# Fitting a nanobody to a PF11823 family protein

The site on this target, a PF11823 family protein from the Terrabacteria group, posed a mixed chemical problem. A helix presented phenylalanine and isoleucine side chains close to charged residues of both signs. A binder had to cover the oily surface while accommodating neighbors that normally prefer water.

Target sequence: MRYVALFYSHFGAIRFHGLCQKAGWSARMGPVPRALSSSCGTCVRYEGERPCPVPTMPEEVEGIFEEEEEGYRKVFARED

Starting nanobody (VHH), 118 residues: QVKLEESGGGLVQAGGSLRLSCAASGRSISTYDMGWFRQTPGKERELVAAILWDDGYTHYADSVKGRFTISRDNAKSTVYLQMNSLKPEDTAVYYCAARLLRVRSPYWGPGTQVTVSS

Co-folded model of the target and the binder:
């Protein structure tokens, strides 16, 4: 599965990228796609078996989308 | 609340070195992610380097990899940026930033000017 994670700050992107690497997942930081918006302009694009590489969603994650052939499907959103 | 103060900026010749310090007061930084950002006039602040609190994971912008080193001393509540092999392109105001785990927005210092002459 291919995902895009969005964050409240660059620190969140850095942390999540590191968690993906520790899980052996392909991940890269980059600009947020035009179709999406977030509190900061940096996202993590990654490949994994599930939306999050760790059991507890990090507080800095604003949202996660699955990449589809023609767009994005939201798979996680912060309730507040 | 944490208060951040940067120091160590100045004028240096290309190829030279500087060491920036960011002193934190008010709270221990042992549970803060810490980072350095820089800004030139007319551009947005860009990440330079970060060090995470939990495992000490470090991250560097591609433009500074191999030249800059971030480190921290939790006992002194201070974060450092060792800048070697400086280039004129490194000229900017450098900001220290701190993020507490449960706070979404980082705290920022007032910044320190670094000027690299050719």
């Amino acid at each position: 599965m291919r995902y895009v994670a969005l964050f409240y700050s660059h620190f969140g992107a850095i942390r999540f990228h590191g968690l993906c690497q520790k899980a052996g997942w392909s991940a890269r930081m980059g600009p947020v796609p035009r179709a999406l918006s977030s509190s900061c302009g940096t996202c993590v694009r990654y490949e994994g078996e599930r939306p999050c590489p760790v059991p507890t969603m990090p507080e800095e994650v604003e949202g996660i989308f699955e990449e589809e052939e023609e767009g994005y499907r939201k798979v996680f959103a912060r309730e507040d | 609340q944490v208060k951040l103060e940067e120091s160590g900026g100045g004028l240096v010749q290309a190829g030279g070195s500087l060491r920036l310090s960011c002193a934190a007061s008010g709270r221990s930084i042992s549970t803060y992610d810490m980072g350095w950002f820089r800004q030139t006039p007319g551009k947005e602040r860009e990440l330079v380097a970060a060090i995470l609190w939990d495992d000490g994971y470090t991250h560097y912008a591609d433009s500074v990899k191999g030249r800059f080193t971030i480190s921290r001393d939790n006992a002194k509540s201070t974060v450092y940026l060792q800048m070697n092999s400086l280039k004129p392109e490194d000229t900017a105001v450098y900001y220290c930033a701190a993020r507490l785990l449960r706070v979404r927005s980082p705290y920022w210092g007032p910044g320190t000017q670094v000027t690299v002459s050719s």

Every structure and binding outcome described here was computed, and none was measured. Residues are numbered sequentially along each chain, without an antibody numbering scheme.

In the starting model, the nanobody used its framework and all three binding loops, CDR1 to CDR3. Each mutant carried two swaps in the binder and was compared with the parent sequence, the best design up to that point. Swaps were carried forward only when the mutant ranked better.

## The target helix and the edge of CDR3

The first mutant was Asp54→Tyr/Ala97→Leu. In the parent sequence, Asp54 in CDR2 formed a salt bridge with target Arg15, and Ala97 in CDR3 lay against target Phe11. The result was a large predicted loss, and the nanobody could not be placed reliably on the target. Tyrosine removed a complementary charge and leucine may have crowded the phenyl ring, but either could have been responsible.

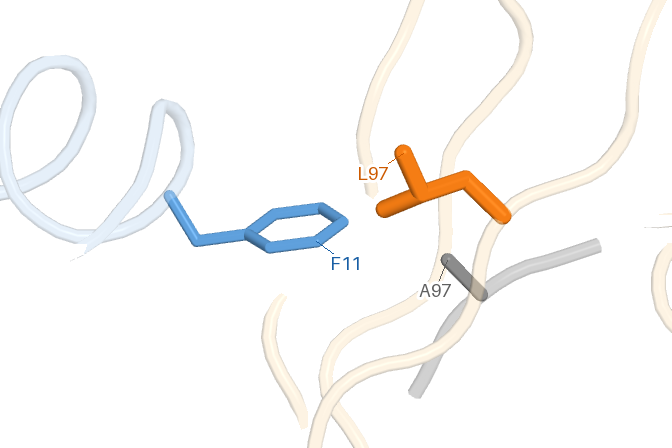
Binder swap Ala97→Leu beside target Phe11, with the old side chain gray, the new one orange and the target blue, as in all close-ups. The close-ups each come from a single predicted structure, whose polar contacts are dashed; a bond that most other predictions lack is treated as absent in the text.

Leu101→Pro/Ser105→Glu altered CDR3, where Leu101 grazed target Glu59 and Ser105 had no lasting contact. The ranking hardly moved. Pro101 brushed target Glu60, while Glu105 found no steady partner. Both positions seemed peripheral enough to accept quite different chemistry.

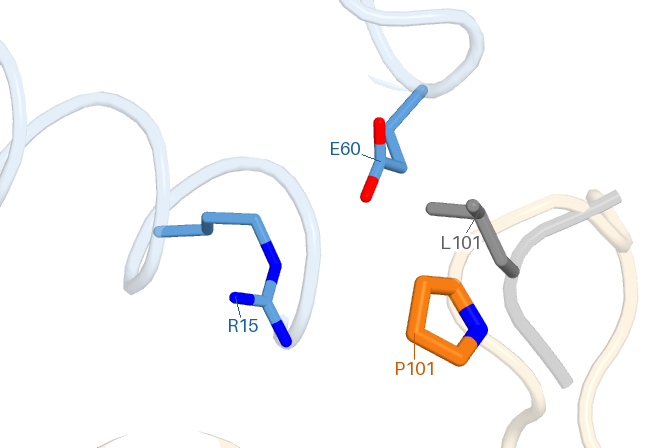
Binder swap Leu101→Pro, with target Arg15 and Glu60.

In CDR2, Leu52→Arg/Asp54→Glu replaced a leucine resting on target Ile14 and Arg15 and lengthened the acid paired with that arginine. This mutant ranked worse and gave no dependable model of the complex. Arg52 would have brought positive charge to a nonpolar contact beside another positive charge, a plausible penalty, although the longer acid might also have fitted poorly.

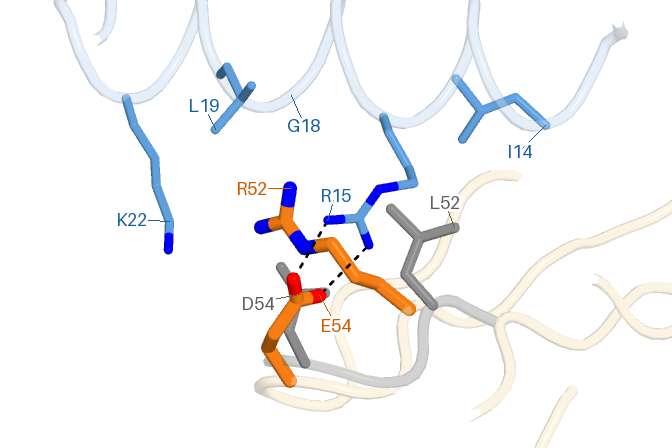
Binder swaps Leu52→Arg/Asp54→Glu, with target residues including Ile14, Arg15 and Lys22.

Met34→Arg/Arg104→Lys involved a CDR1 methionine at the fringe of target Phe11 and a CDR3 arginine that leaned on target Tyr8, near the similarly charged target Arg78. The pair was predicted to be harmless. Arg34 remained marginal, and Lys104 preserved the tyrosine contact. The close approach of positive charges disappeared without a net benefit, suggesting that it had cost little.

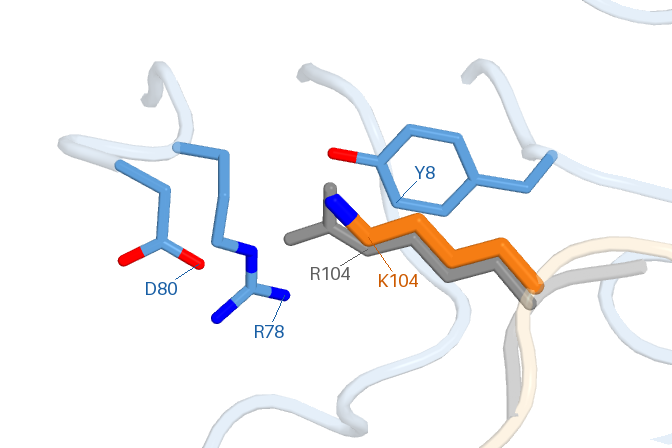
Binder swap Arg104→Lys among target Tyr8, Arg78 and Asp80.

Next came Leu100→Ser/Leu101→Pro in CDR3. Leu100 had no steady target partner, and Leu101 only skimmed target Glu59. A predicted gain followed, and this mutant became the parent sequence.

Neither new residue held a contact, but elsewhere binder His59 now met target Met29 and binder Pro106 met target Phe11. The effect was therefore probably indirect, perhaps through loop shape, since proline restricts the backbone and serine suits an exposed position. Pro101 had brought no gain alongside Glu105, which pointed toward Ser100 or the combination without isolating either.

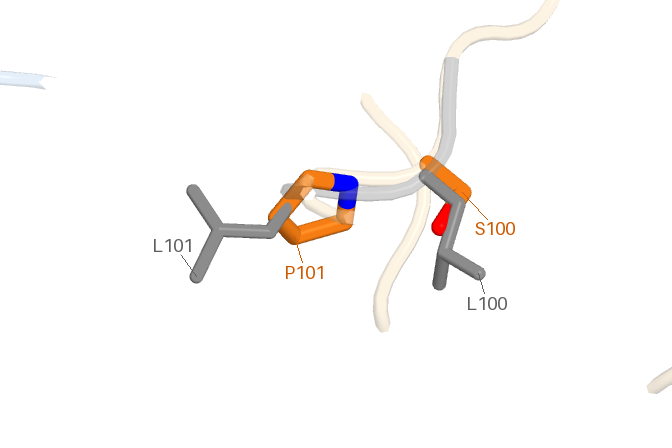
Binder swaps Leu100→Ser/Leu101→Pro, with no target residue near enough to be drawn.

## Loop positions near the helix and away from it

Gly56→Asn/Val103→Ser changed one residue in CDR2 and one in CDR3, neither in regular contact with the target. The mutant ranked level with the parent sequence. Both new side chains also stayed unengaged, as might be expected of small polar groups facing water.

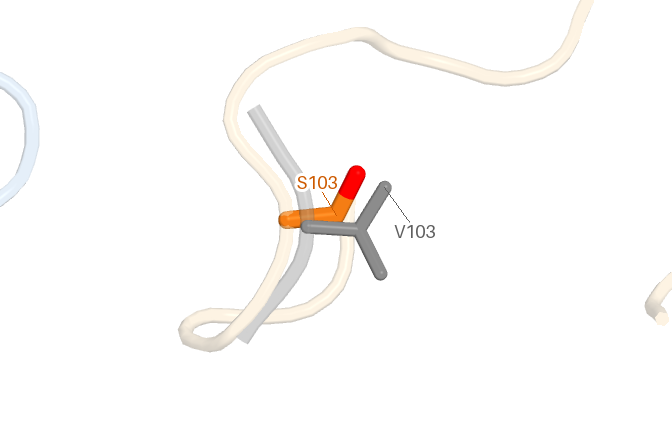
Binder swap Val103→Ser, with no target residue within drawing distance.

Gly35→Phe/Asp54→Gln put a ring on a CDR1 glycine that lightly touched target Phe11, and neutralized the acid paired with target Arg15. It ranked far worse, with no credible bound arrangement. Because glycine has no side chain, it may have left space that the target's ring needed. Loss of the salt bridge was another possible cause.

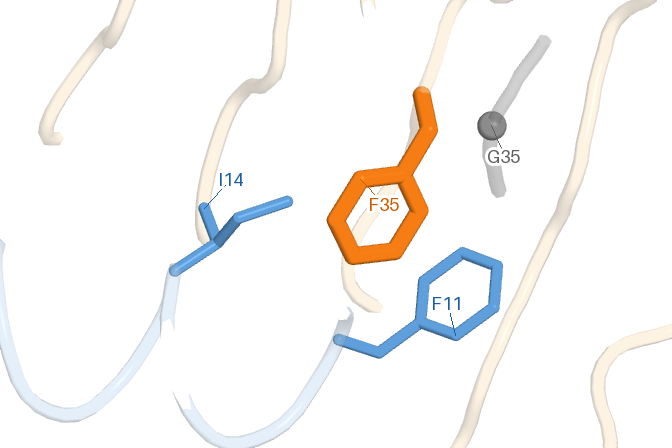
Binder swap Gly35→Phe, with target Phe11 and Ile14.

Farther along the helix, Asp55→Glu/Tyr57→Lys changed two CDR2 contacts. Asp55 paired with target Lys22, while Tyr57 covered target Ile14 and Gly18 and hydrogen-bonded to target His17 and Gln21. The prediction was essentially unchanged. Glu55 kept the salt bridge, Lys57 made only glancing contact with target Gly18 and Gln21, and framework Leu47 gained a contact with target His10. Either acid could apparently reach the flexible target lysine, and the tyrosine's hydrogen bonds were dispensable in this combination.

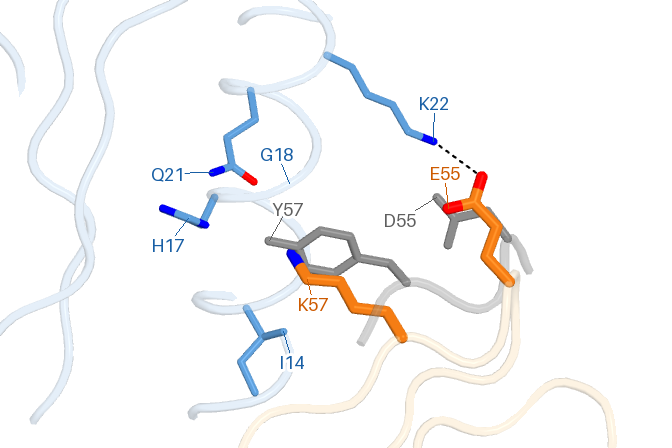
Binder swaps Asp55→Glu/Tyr57→Lys along target Ile14, His17, Gly18, Gln21 and Lys22.

In Asp33→Tyr/Arg104→Thr, the outgoing CDR1 aspartate both touched target Phe11 and formed a salt bridge with target Arg15. Arg104 lay against target Tyr8. These swaps were predicted to be very harmful, and the binding geometry became uncertain. A bulky neutral ring seemed a poor substitute for a compact acid between those two partners, although shortening residue 104 could have contributed.

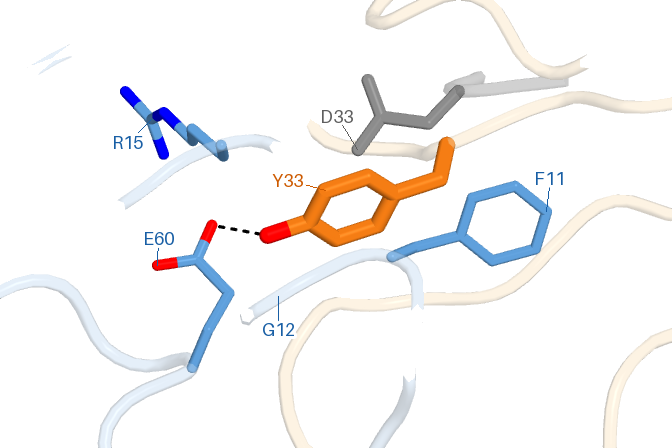
Binder swap Asp33→Tyr, with target Phe11, Gly12, Arg15 and Glu60.

Trp53→Glu/Ala97→Tyr replaced a CDR2 tryptophan that just reached target Arg15 and the alanine beside target Phe11. The predicted loss was large, leaving no trustworthy complex to inspect. Both mutants that enlarged Ala97 had now fared badly with different accompanying swaps. That pattern suggested a tight space, though a structural role for Trp53 remained possible.

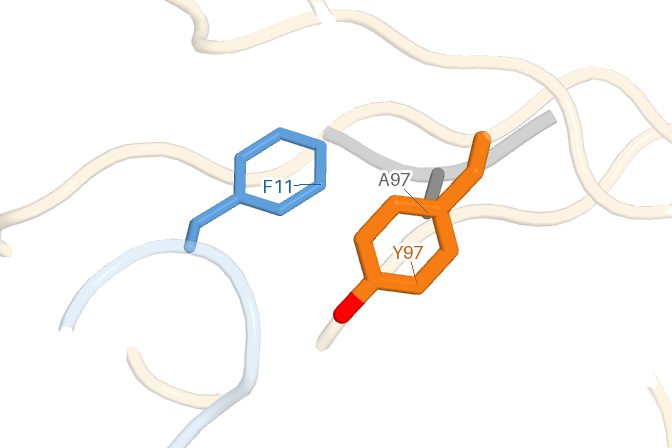
Binder swap Ala97→Tyr next to target Phe11.

## The charged flanks and the aromatic center

Asp55→Asn/Ser100→Leu removed the charge facing target Lys22 and restored the original leucine where Ser100 had no steady contact. The mutant ranked worse. Neither new residue engaged the target, and binder Pro106 lost its contact with target Phe11, although binder Arg104 gained a hydrogen bond to target Tyr8. The missing salt bridge offered one explanation. Another was loop shape, since the Pro106 contact had appeared and disappeared together with Ser100.

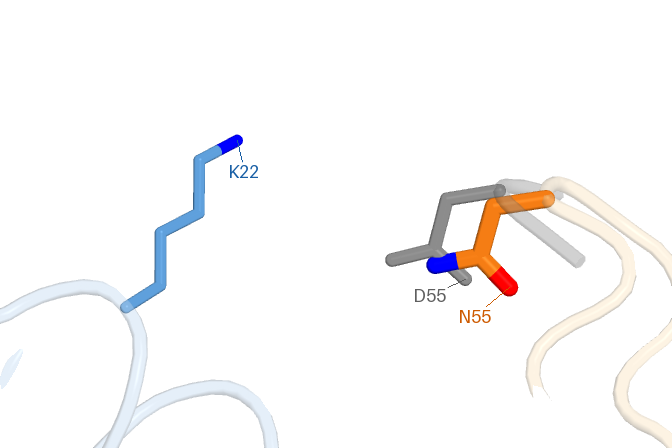
Binder swap Asp55→Asn opposite target Lys22.

Within CDR3, Arg99→Tyr/Pro106→Glu replaced an arginine that touched target Phe11 and formed a salt bridge with target Glu60, along with a proline lying against target Ser9 and Phe11. Neither a gain nor a loss was predicted. Tyr99 contacted all three target residues and hydrogen-bonded to Glu60, whereas Glu106 had no stable partner. Binder Ala50 shifted its contact from target Phe11 to Ile14. Aromatic packing and a hydrogen bond may thus have compensated for the lost interactions.

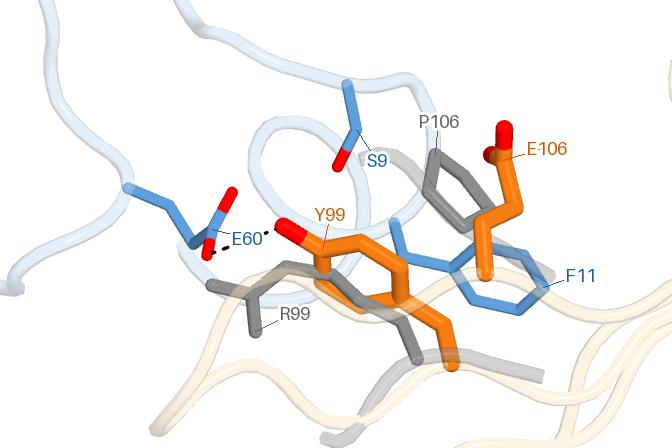
Binder swaps Arg99→Tyr/Pro106→Glu, with target Ser9, Phe11 and Glu60.

Asp33→Glu/Tyr57→Asn lengthened the acid between target Phe11 and Arg15 and shrank the residue that spanned the helix from target Ile14 to Gln21. It ranked far worse, and no convincing placement emerged. Because Tyr57 had been replaced once without penalty, suspicion fell on Glu33, whose extra carbon might have misplaced the charge. Asparagine is shorter than the lysine tolerated earlier, however, so position 57 could not be cleared.

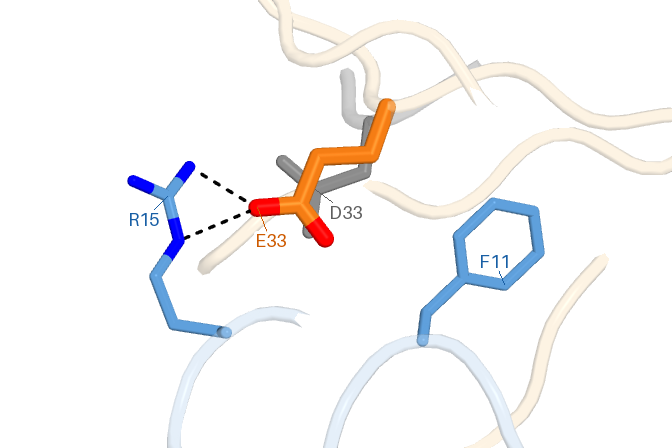
Binder swap Asp33→Glu beside target Phe11 and Arg15.

Asp33→Gln/Leu52→Asn introduced neutral amides at two contacts with target Arg15. The aspartate also touched target Phe11, and the leucine target Ile14. A large predicted loss resulted, without a well-defined complex. Removing a salt bridge and nonpolar cover together probably deprived the helix of two kinds of support. Three different replacements of Asp33 had now accompanied large losses, though none was tested alone.

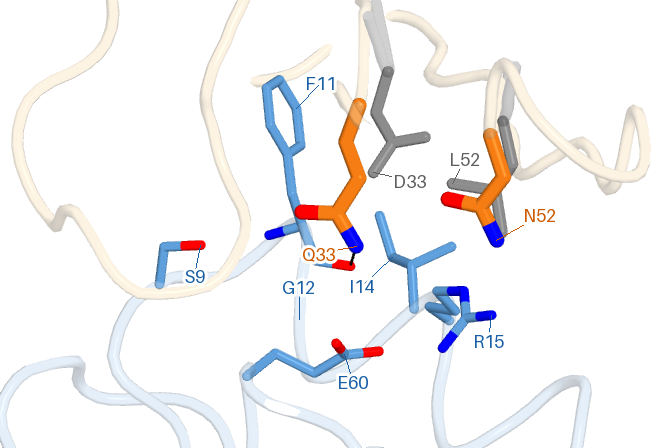
Binder swaps Asp33→Gln/Leu52→Asn, with target residues including Phe11, Ile14 and Arg15.

Gly56→Asn/Pro106→Ser revisited the CDR2 glycine that lacked a target partner and the CDR3 proline beside target Ser9 and Phe11. This mutant ranked far better and became the parent sequence, retaining Ser100 and Pro101.

Neither Asn56 nor Ser106 made a persistent contact, so direct interactions did not explain the gain. Binder Arg99 now lay against target Ser9 and hydrogen-bonded to it. It kept its salt bridge with target Glu60, while binder Pro101 took over the packing against that residue. Removing Pro106 may have let CDR3 settle differently. Yet Asn56 and another replacement of Pro106 had each appeared in neutral mutants, so the benefit may have required serine in particular or this pairing.

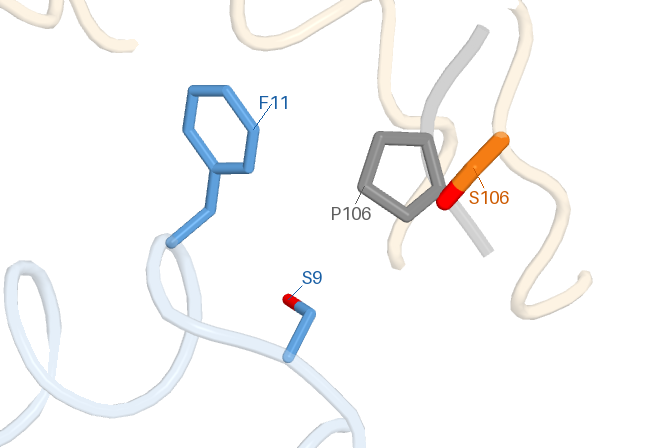
Binder swap Pro106→Ser near target Ser9 and Phe11.

## The CDR2 face and its neighbors

Gly35→Asp/Tyr57→Ser changed the glycine bordering target Phe11 and the tyrosine that, in the new parent sequence, rested on target Ile14. The combination was predicted to be very harmful, and its position on the target was unresolved. As with phenylalanine earlier, a side chain at position 35 may have lacked room, this time with the added cost of burying a charge. Serine would also have offered less cover for the isoleucine.

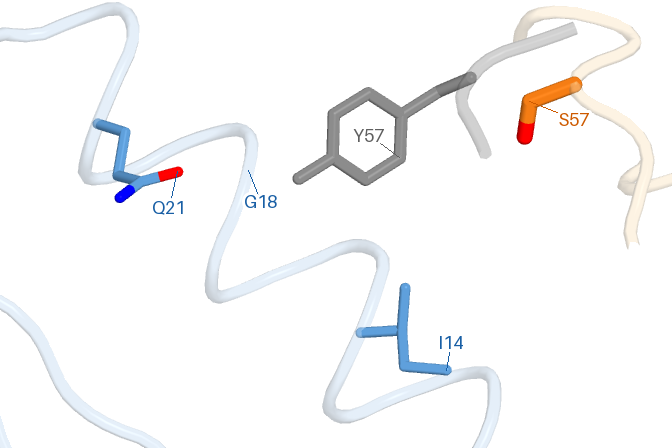
Binder swap Tyr57→Ser, with target Ile14, Gly18 and Gln21.

Asp54→Ser/Asp55→Ser exchanged the acids paired with target Arg15 and Lys22 for small neutral residues. The outcome was a predicted loss. Neither serine maintained a contact, and a salt bridge that the parent sequence made between binder Arg104 and target Glu59 also disappeared. Together with the earlier swaps at these positions, this suggested that the basic side of the helix favored negatively charged partners.

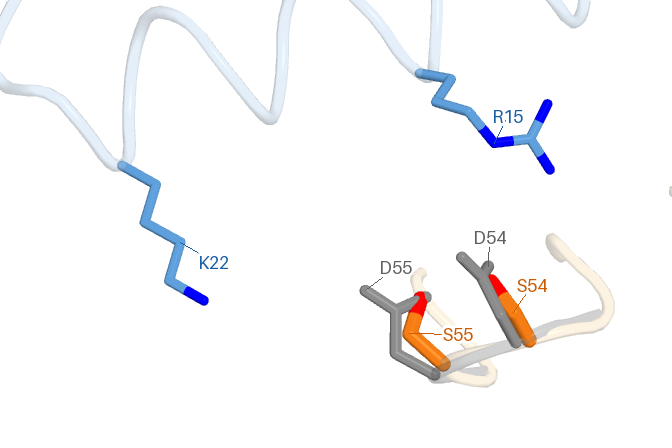
Binder swaps Asp54→Ser/Asp55→Ser opposite target Arg15 and Lys22.

Leu52→Phe/Pro101→His enlarged the leucine on target Ile14 and Arg15 and the proline on target Glu60. The mutant ranked worse. Phe52 kept the leucine's partners, while His101 touched target Phe11, Arg15 and Glu60 and hydrogen-bonded to the latter two. Binder Tyr57, however, lost its contact with target Ile14. The larger ring at 52 may have displaced it, or the loop may have missed proline's rigidity. New hydrogen bonds did not guarantee a better design.

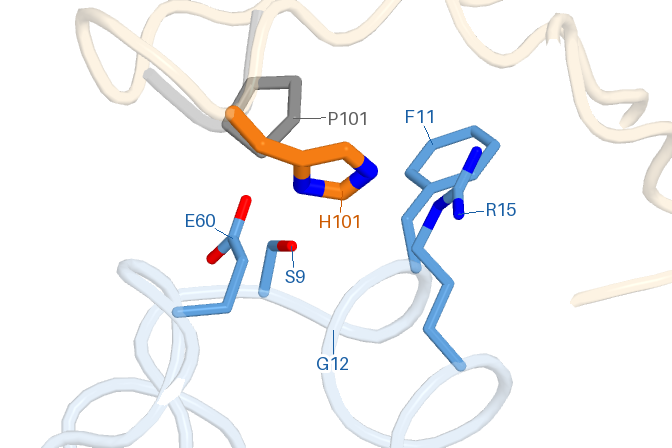
Binder swap Pro101→His among target residues including Phe11, Arg15 and Glu60.

## The whole interface

The best design carried Gly56→Asn/Leu100→Ser/Leu101→Pro/Pro106→Ser. It ranked far better than the starting nanobody, and its interface was predicted with confidence. Of the four new residues, only Pro101 made a steady target contact.

Final sequence: QVKLEESGGGLVQAGGSLRLSCAASGRSISTYDMGWFRQTPGKERELVAAILWDDNYTHYADSVKGRFTISRDNAKSTVYLQMNSLKPEDTAVYYCAARSPRVRSSYWGPGTQVTVSS

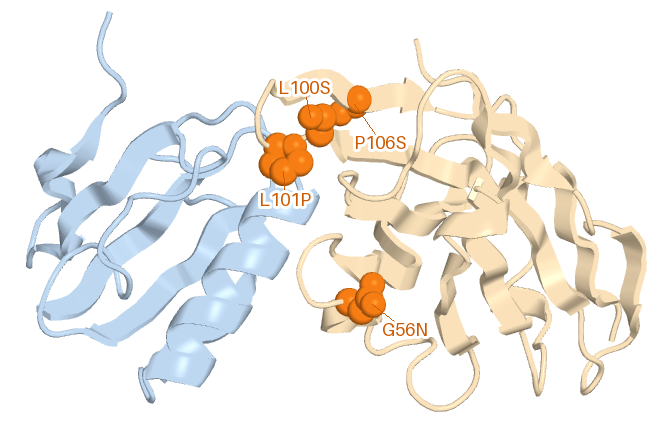
The final complex, with the target pale blue, the binder pale orange and side chains that differ from the start shown as orange spheres.

The predictions favored a close, largely nonpolar fit around target Phe11 and Ile14. Binder Phe37, Ala50 and Ala97 lined the phenylalanine, while Leu47, Leu52, Tyr57 and His59 covered the isoleucine. Positions 37, 47, 50 and 59 were never varied, so their preferences remained untested. Around this core, the favored binder had aspartates at 33 and 54 for target Arg15, either acid at 55 for target Lys22, and a hydrogen-bond donor at 99 for target Glu60. Arginine filled that last role in the best design, and tyrosine was tolerated in an earlier one. At 104, either arginine or lysine could lie against target Tyr8.

Although paired swaps left individual effects uncertain, the predictions argued against enlarging binder Gly35 or Ala97, replacing Asp33 or Leu52, or neutralizing the CDR2 acids. They favored preserving that core and adjusting the loops around it, with Ser100, Pro101 and Ser106 in CDR3 accompanied by Asn56 in CDR2.